# Shaping a nanobody against a DUF7660 protein

The target is a DUF7660 domain-containing protein from Gammaproteobacteria, possibly just one domain of it.

Target sequence: MLEERILVENKSDLVSLIFSLVKDLRENPEAWQNGDLVSYLEAMAAWVEDMDGYYENTHQAQPECAALNVVADMLMAARVYE

The binder is a 121-residue nanobody that starts as: QWQLVESGGGLVQAGGSLRLSCTASGFTISGFALGWYRQTAGNEREWVAWISDGGTPNYADSVKGRFTISRDNAKNTVYLQMNSLKPEDTAVYYCAALFLGRPRSDDDIYWGQGTPVTVSS

The two are predicted to dock like this:
């Protein structure tokens, strides 16, 4: 079961969130609708296309370009990081 | 059946505190943003707070510093801790859940039945 109490306030929190996802996929694979890399990336893209509704409904500001660029850097780097 | 059931409402004196709970049945709250709204007679529901699936809270200006939203996925429950209550906080409080897998559909917000809160002066 994912730990829902991880607030991301710094890089260390983000790393912890990522490892908790890895742990959850290993321990509870049946709970994941998108448990392989291709389907996970496809779901991420689809979610980003629809995400404005989420932020509007939850009274949050839309993400700024800088935040989106960091996500893009992470996705590209993870493909080749050694 | 998917249900959200609120509890913890009641009568409290101004300046007092109250803790609302909302427990989901028929689904797990993992993958949902959870929130609280309130409504007085003759008015639209007013947003109070949301907490994201990742645990990031967001509050209406009228309750910042006084109310705290939290979630406990192991108990399938979201909480609203209400401190320094004012007569203006008197309302029926509703729990809300929004599924991350369908973020563009505001028609898919799940609502509880409501729990009344009365703050006497």
């Amino acid at each position: 079961m994912l730990e829902e109490r991880i607030l991301v306030e710094n890089k260390s929190d983000l790393v912890s969130l990522i490892f908790s996802l890895v742990k959850d996929l290993r321990e509870n694979p049946e709970a994941w609708q998108n448990g392989d890399l291709v389907s996970y990336l496809e779901a991420m893209a689809a979610w980003v296309e629809d995400m404005d509704g989420y932020y509007e409904n939850t009274h949050q500001a839309q993400p700024e370009c800088a935040a989106l660029n960091v996500v893009a850097d992470m996705l590209m780097a993870a493909r080749v990081y050694e | 059946q998917w249900q959200l059931v609120e509890s913890g409402g009641g009568l409290v004196q101004a300046g007092g505190s109250l803790r609302l709970s909302c427990t989901a049945s028929g689904f797990t709250i993992s993958g949902f943003a959870l929130g609280w709204y309130r409504q007085t007679a003759g008015n639209e529901r007013e947003w109070v707070a949301w907490i994201s699936d990742g645990g990031t809270p967001n509050y209406a200006d009228s309750v910042k510093g006084r109310f705290t939203i939290s979630r406990d996925n192991a108990k399938n429950t979201v909480y609203l801790q209400m401190n320094s209550l004012k007569p203006e906080d008197t309302a029926v409080y509703y729990c809300a859940a929004l599924f991350l897998g369908r973020p563009r559909s505001d028609d898919d917000i799940y609502w509880g039945q409501g729990t009344p809160v009365t703050v006497s002066s």

The target's site combines helical residues (L17, W47, D50, G53, Y54 and E56 to T58) with loop residues near the N-terminus and at H59 and Q60. Numbering is sequential along each chain and follows no antibody scheme.

All structures and binding changes here are computed, and none is confirmed by measurement. Each variant is compared with the template, the best design so far.

## D106P

How does D106P affect recognition of the target?

Prediction: Recognition looks essentially the same. Aspartate and proline at this CDR3 position both only graze target N57. Binder P103 loses its packing against target D50, at no evident cost. The template stays.

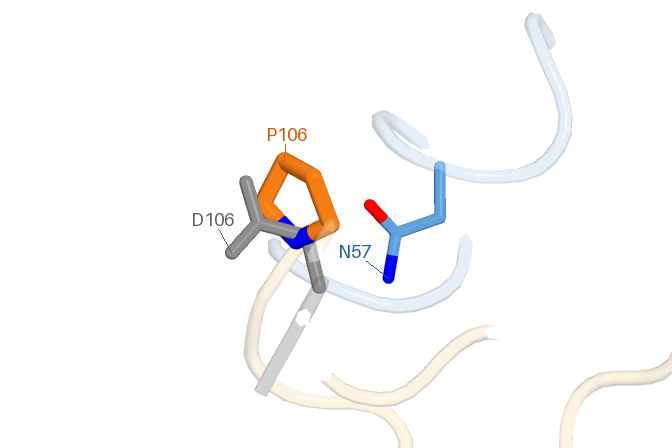
D106P beside target N57, with the old side chain gray, the new one orange and the target's residues blue. Throughout, dashed lines are the polar contacts of just the one model drawn; only those that persist from model to model count as bonds in the text.

## R104K

Does R104K improve or worsen binding?

Prediction: Neither; it looks neutral and is not kept. Lysine preserves this CDR3 residue's packing against target D50 but loses arginine's salt bridge to it, which suggests that the bridge contributes little.

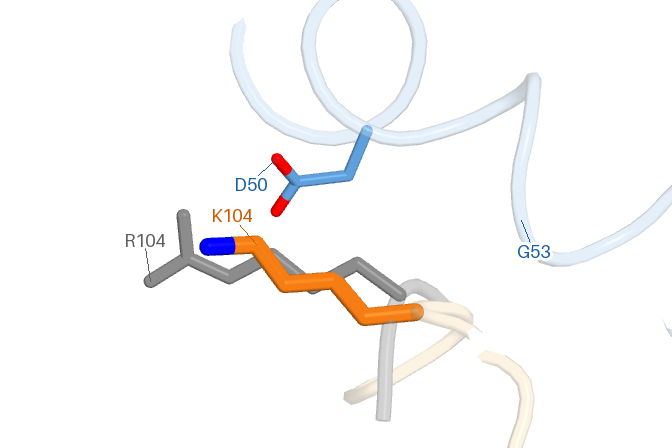
R104K with target D50 and G53.

## D106S

Would you expect D106S to destabilise the complex?

Prediction: No, stability likely stays the same, and so does the template. Serine, like aspartate and proline, only brushes target N57, so the negative charge here seems dispensable.

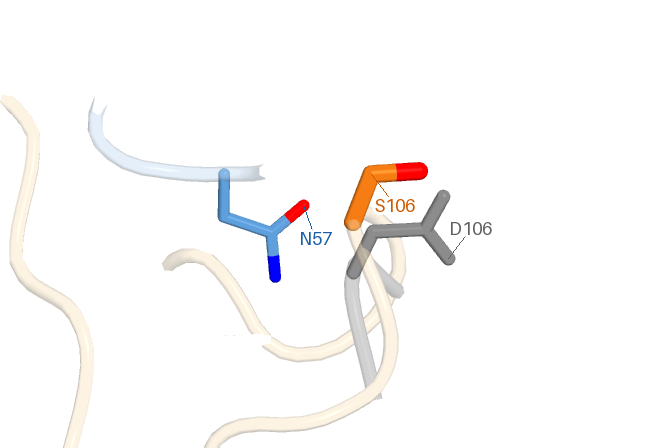
D106S beside target N57.

## G54K

What does G54K do to target recognition?

Prediction: Recognition suffers greatly, and the mutation is dropped. This CDR2 glycine lightly touches target R5, I6 and L7. The lysine variant has no reliable pose from which to read contacts, but its charge may be unwelcome beside an arginine and two hydrophobic residues.

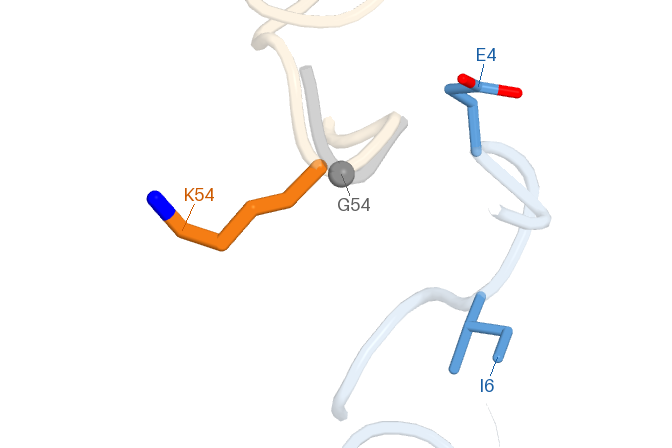
G54K laid onto the template's pose, with target E4 and I6.

## P103Y

Is binding better or worse with P103Y?

Prediction: Far worse, so proline stays. In CDR3 it rests against target W47, D50 and Y54, and shares a backbone hydrogen bond with that Y54. The variant cannot be placed confidently. Proline's compact, rigid ring plausibly fits this helical surface and shapes the loop in a way tyrosine cannot.

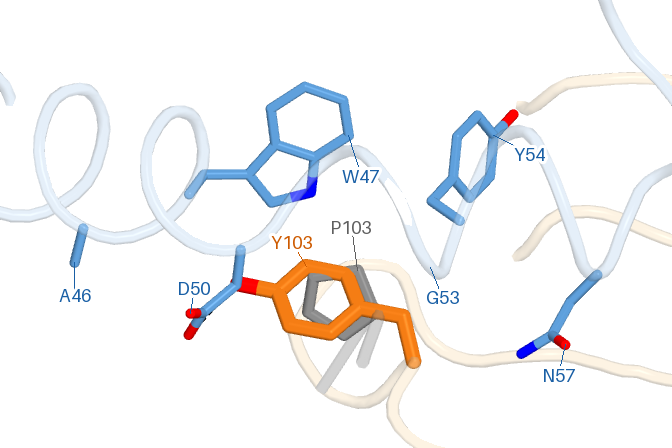
P103Y with target A46, W47, D50, G53, Y54 and N57.

## S30G

Is S30G likely to destabilise the complex?

Prediction: No, stability looks unchanged. Neither residue at this CDR1 position holds a lasting contact with the target. Binder D53 gains a salt bridge to target R5 without clear benefit, and serine remains.

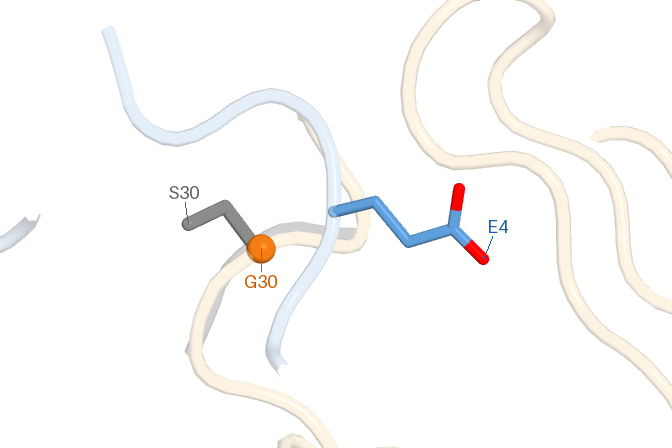
S30G with target E4.

## G54L

How well does the binder recognise the target after G54L?

Prediction: Recognition improves. Where glycine only skims the target's N-terminal loop, leucine reaches target L17 on a helix. Binder L98 also gains packing against target Y54. Burying one hydrophobic side chain against another probably explains the gain. This variant becomes the template.

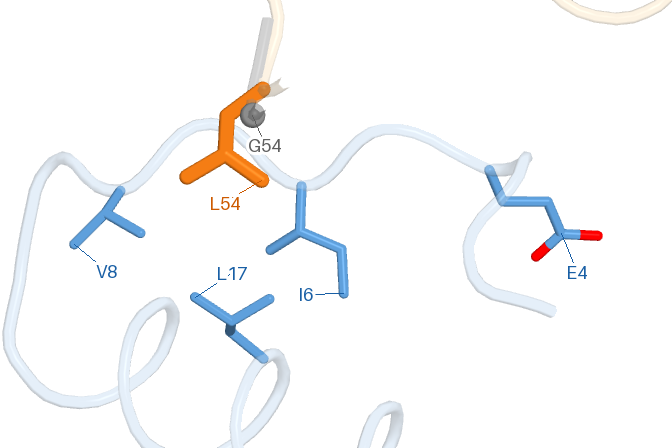
G54L with target E4, I6, V8 and L17.

## D106P on the G54L template

With L54 in place, does D106P improve or worsen binding?

Prediction: Neither; it again looks neutral and is not kept. Aspartate has no persistent target contact in this template, and proline only grazes target N57, as befits a position on the rim.

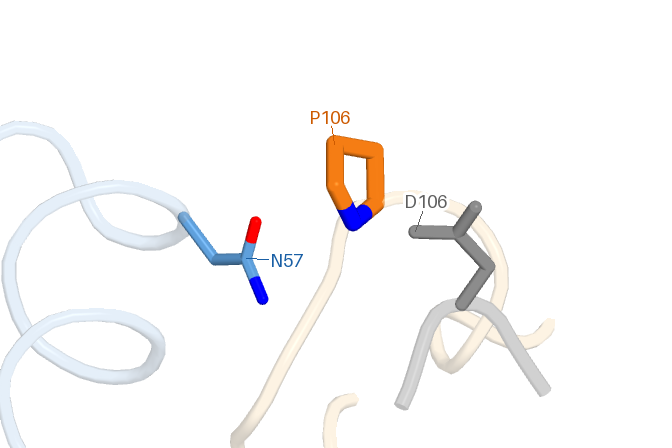
D106P beside target N57, with the old binder laid onto the new pose.

## L98K

Would L98K destabilise the complex?

Prediction: No, the complex is likely stabilised. This CDR3 leucine lies against target Y54 alone. Lysine keeps that contact, extends to target N57 and T58, and hydrogen-bonds to N57. Its hydrocarbon stem and polar tip appear to suit this partly aromatic, partly polar patch.

Binder A33, W50 and I109 also gain packing against target Y54, H59 and N57 respectively, while binder P103 loses its packing against target Y54. The template now carries G54L and L98K.

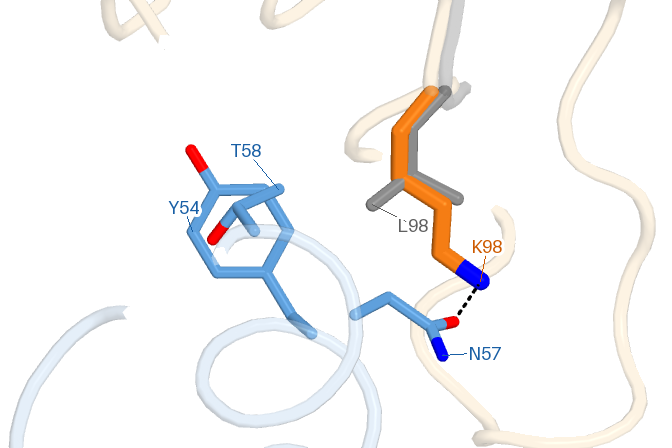
L98K with target Y54, N57 and T58.

## L54D

What effect does L54D have on recognition?

Prediction: Recognition suffers greatly, so leucine stays. In the template it contacts target L17 and shares a backbone hydrogen bond with target I6. Aspartate, like lysine earlier, yields no dependable pose, suggesting that this hydrophobic spot rejects charge of either sign.

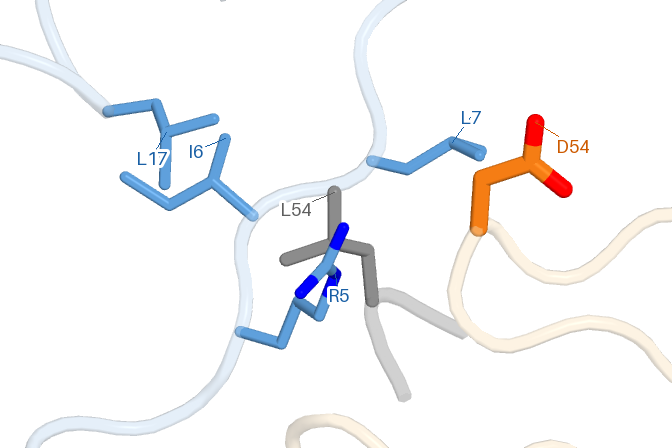
L54D with target R5, I6, L7 and L17.

## L54F

Does L54F strengthen or weaken binding?

Prediction: It weakens binding and is dropped. Phenylalanine retains the backbone bond to target I6 but settles against target V8 instead of L17. Binder S30 also loses a hydrogen bond that it makes to the backbone of target L2 in this template. Shape seems to matter alongside hydrophobicity, with branched leucine fitting better than a flat ring.

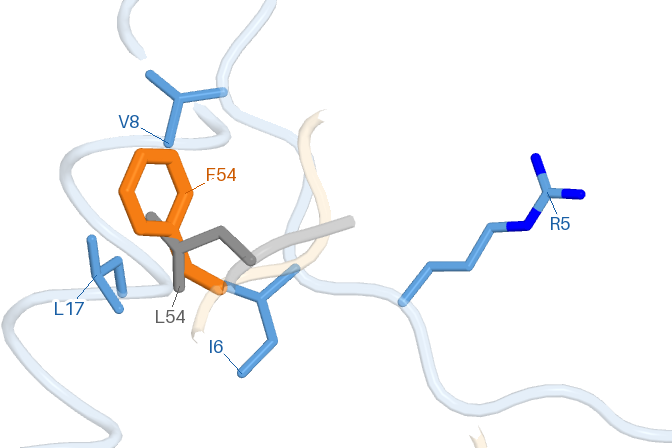
L54F with target R5, I6, V8 and L17.

## L100V

Should L100V be expected to destabilise the complex?

Prediction: No, stability likely stays the same. Valine keeps this CDR3 residue's backbone hydrogen bond to target W47 and its packing against target Y54. The shorter side chain loses packing against target W47, apparently a minor contact. The template retains leucine.

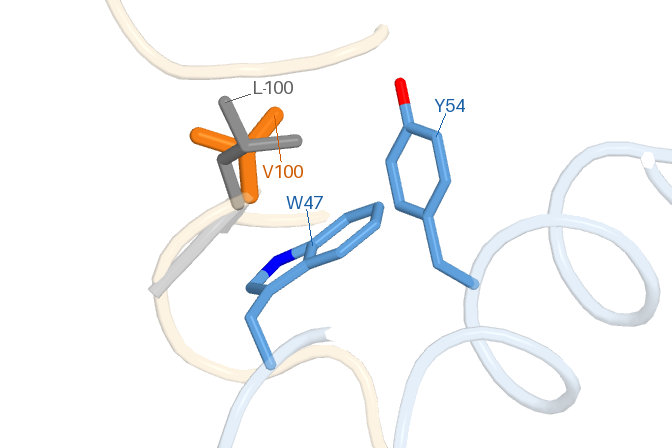
L100V with target W47 and Y54.

## G55K

How does recognition respond to G55K?

Prediction: It suffers greatly, and glycine stays. Both residues at this CDR2 position only skim target R5 and L7. Elsewhere, binder S30 and K98 lose their hydrogen bonds to target L2 and N57. Binder Y37 gains one to target H59 and binder P103 regains packing against target Y54, but these do not compensate. A side chain here may distort the loop and shift the binder.

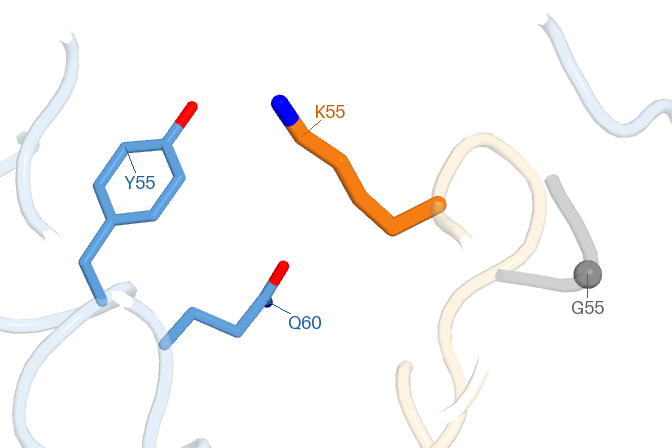
G55K with target Y55 and Q60, the old binder laid onto the new pose.

## D53Y

Does D53Y help or harm binding?

Prediction: It harms binding severely and is dropped. This CDR2 aspartate brushes target Y54, and tyrosine adds only a light touch on target R5. The distant gains and losses seen with G55K recur, and binder W50 also loses its hydrogen bond to the backbone of target N57. The bulky ring may unseat the wider interface.

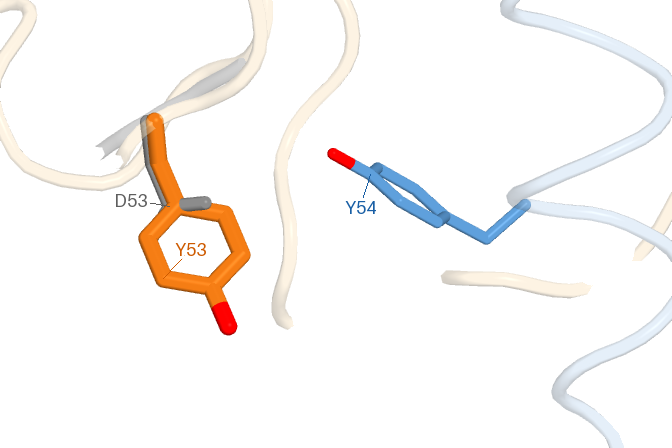
D53Y beside target Y54.

## I51L

Would you expect I51L to destabilise the complex?

Prediction: Yes, the complex is likely destabilised, so isoleucine stays. This CDR2 residue loses a faint contact with target R5, a change too small to explain the outcome clearly.

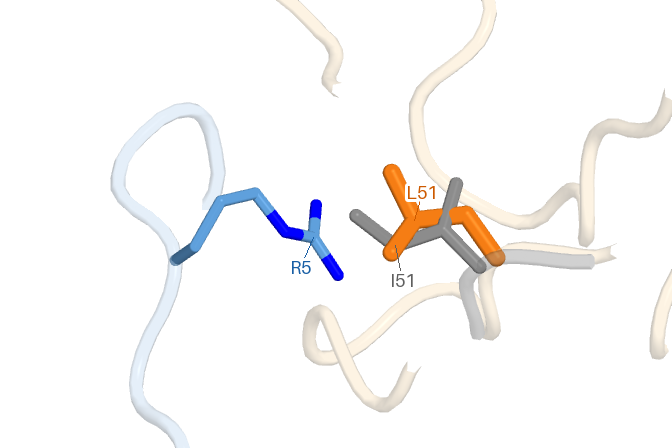
I51L with target R5.

## G55T

What happens to recognition with G55T?

Prediction: Recognition suffers greatly, and the mutation is dropped. Threonine grazes target I6 instead of R5 and L7. Binder S30 loses its hydrogen bond to target L2, and binder K98 its packing against target Y54. Since two very different side chains both fare badly, the loop may need a backbone shape that glycine adopts most easily.

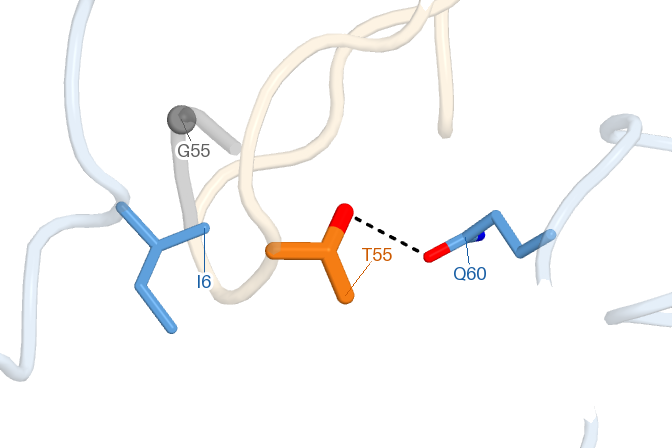
G55T with target I6 and Q60, the old binder laid onto the new pose.

## The final design

The best design carries G54L and L98K. It is predicted to bind far better than the starting nanobody, with moderate confidence in the modelled interface.

Final sequence: QWQLVESGGGLVQAGGSLRLSCTASGFTISGFALGWYRQTAGNEREWVAWISDLGTPNYADSVKGRFTISRDNAKNTVYLQMNSLKPEDTAVYYCAAKFLGRPRSDDDIYWGQGTPVTVSS

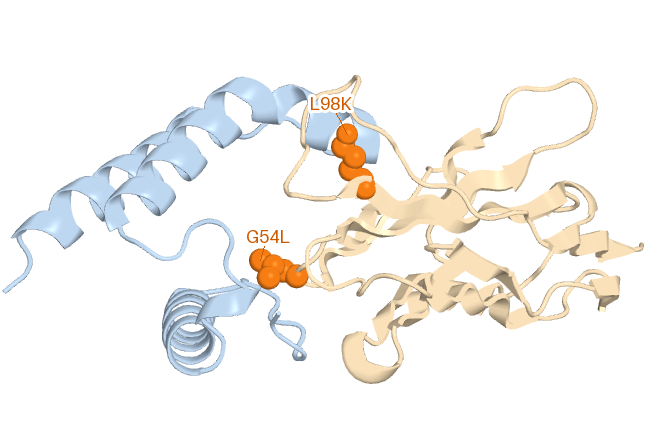
The final complex, with the target pale blue, the binder pale orange and the G54L and L98K side chains as orange spheres.

## What this target wants from a binder

The predictions favor a branched hydrophobic leucine at binder position 54, reaching target L17, and a long, polar-tipped lysine at 98, spanning target Y54, N57 and T58. They also favor keeping compact P103 against target W47 and D50. Binder W50 lies across target N57 to H59 and binder S30 meets the target's N-terminus, though neither is mutated in the final template.

Other binder positions look more forgiving: 100 accepts leucine or valine, 104 arginine or lysine, and 106 aspartate, serine or proline.

The predictions argue against charge at binder position 54 and, less strongly, phenylalanine there. They also disfavor tyrosine at 53 or 103, leucine at 51, and lysine or threonine at 55. Binder I51, D53 and G55 hardly touch the target, yet appear worth preserving, perhaps because they position the residues that do.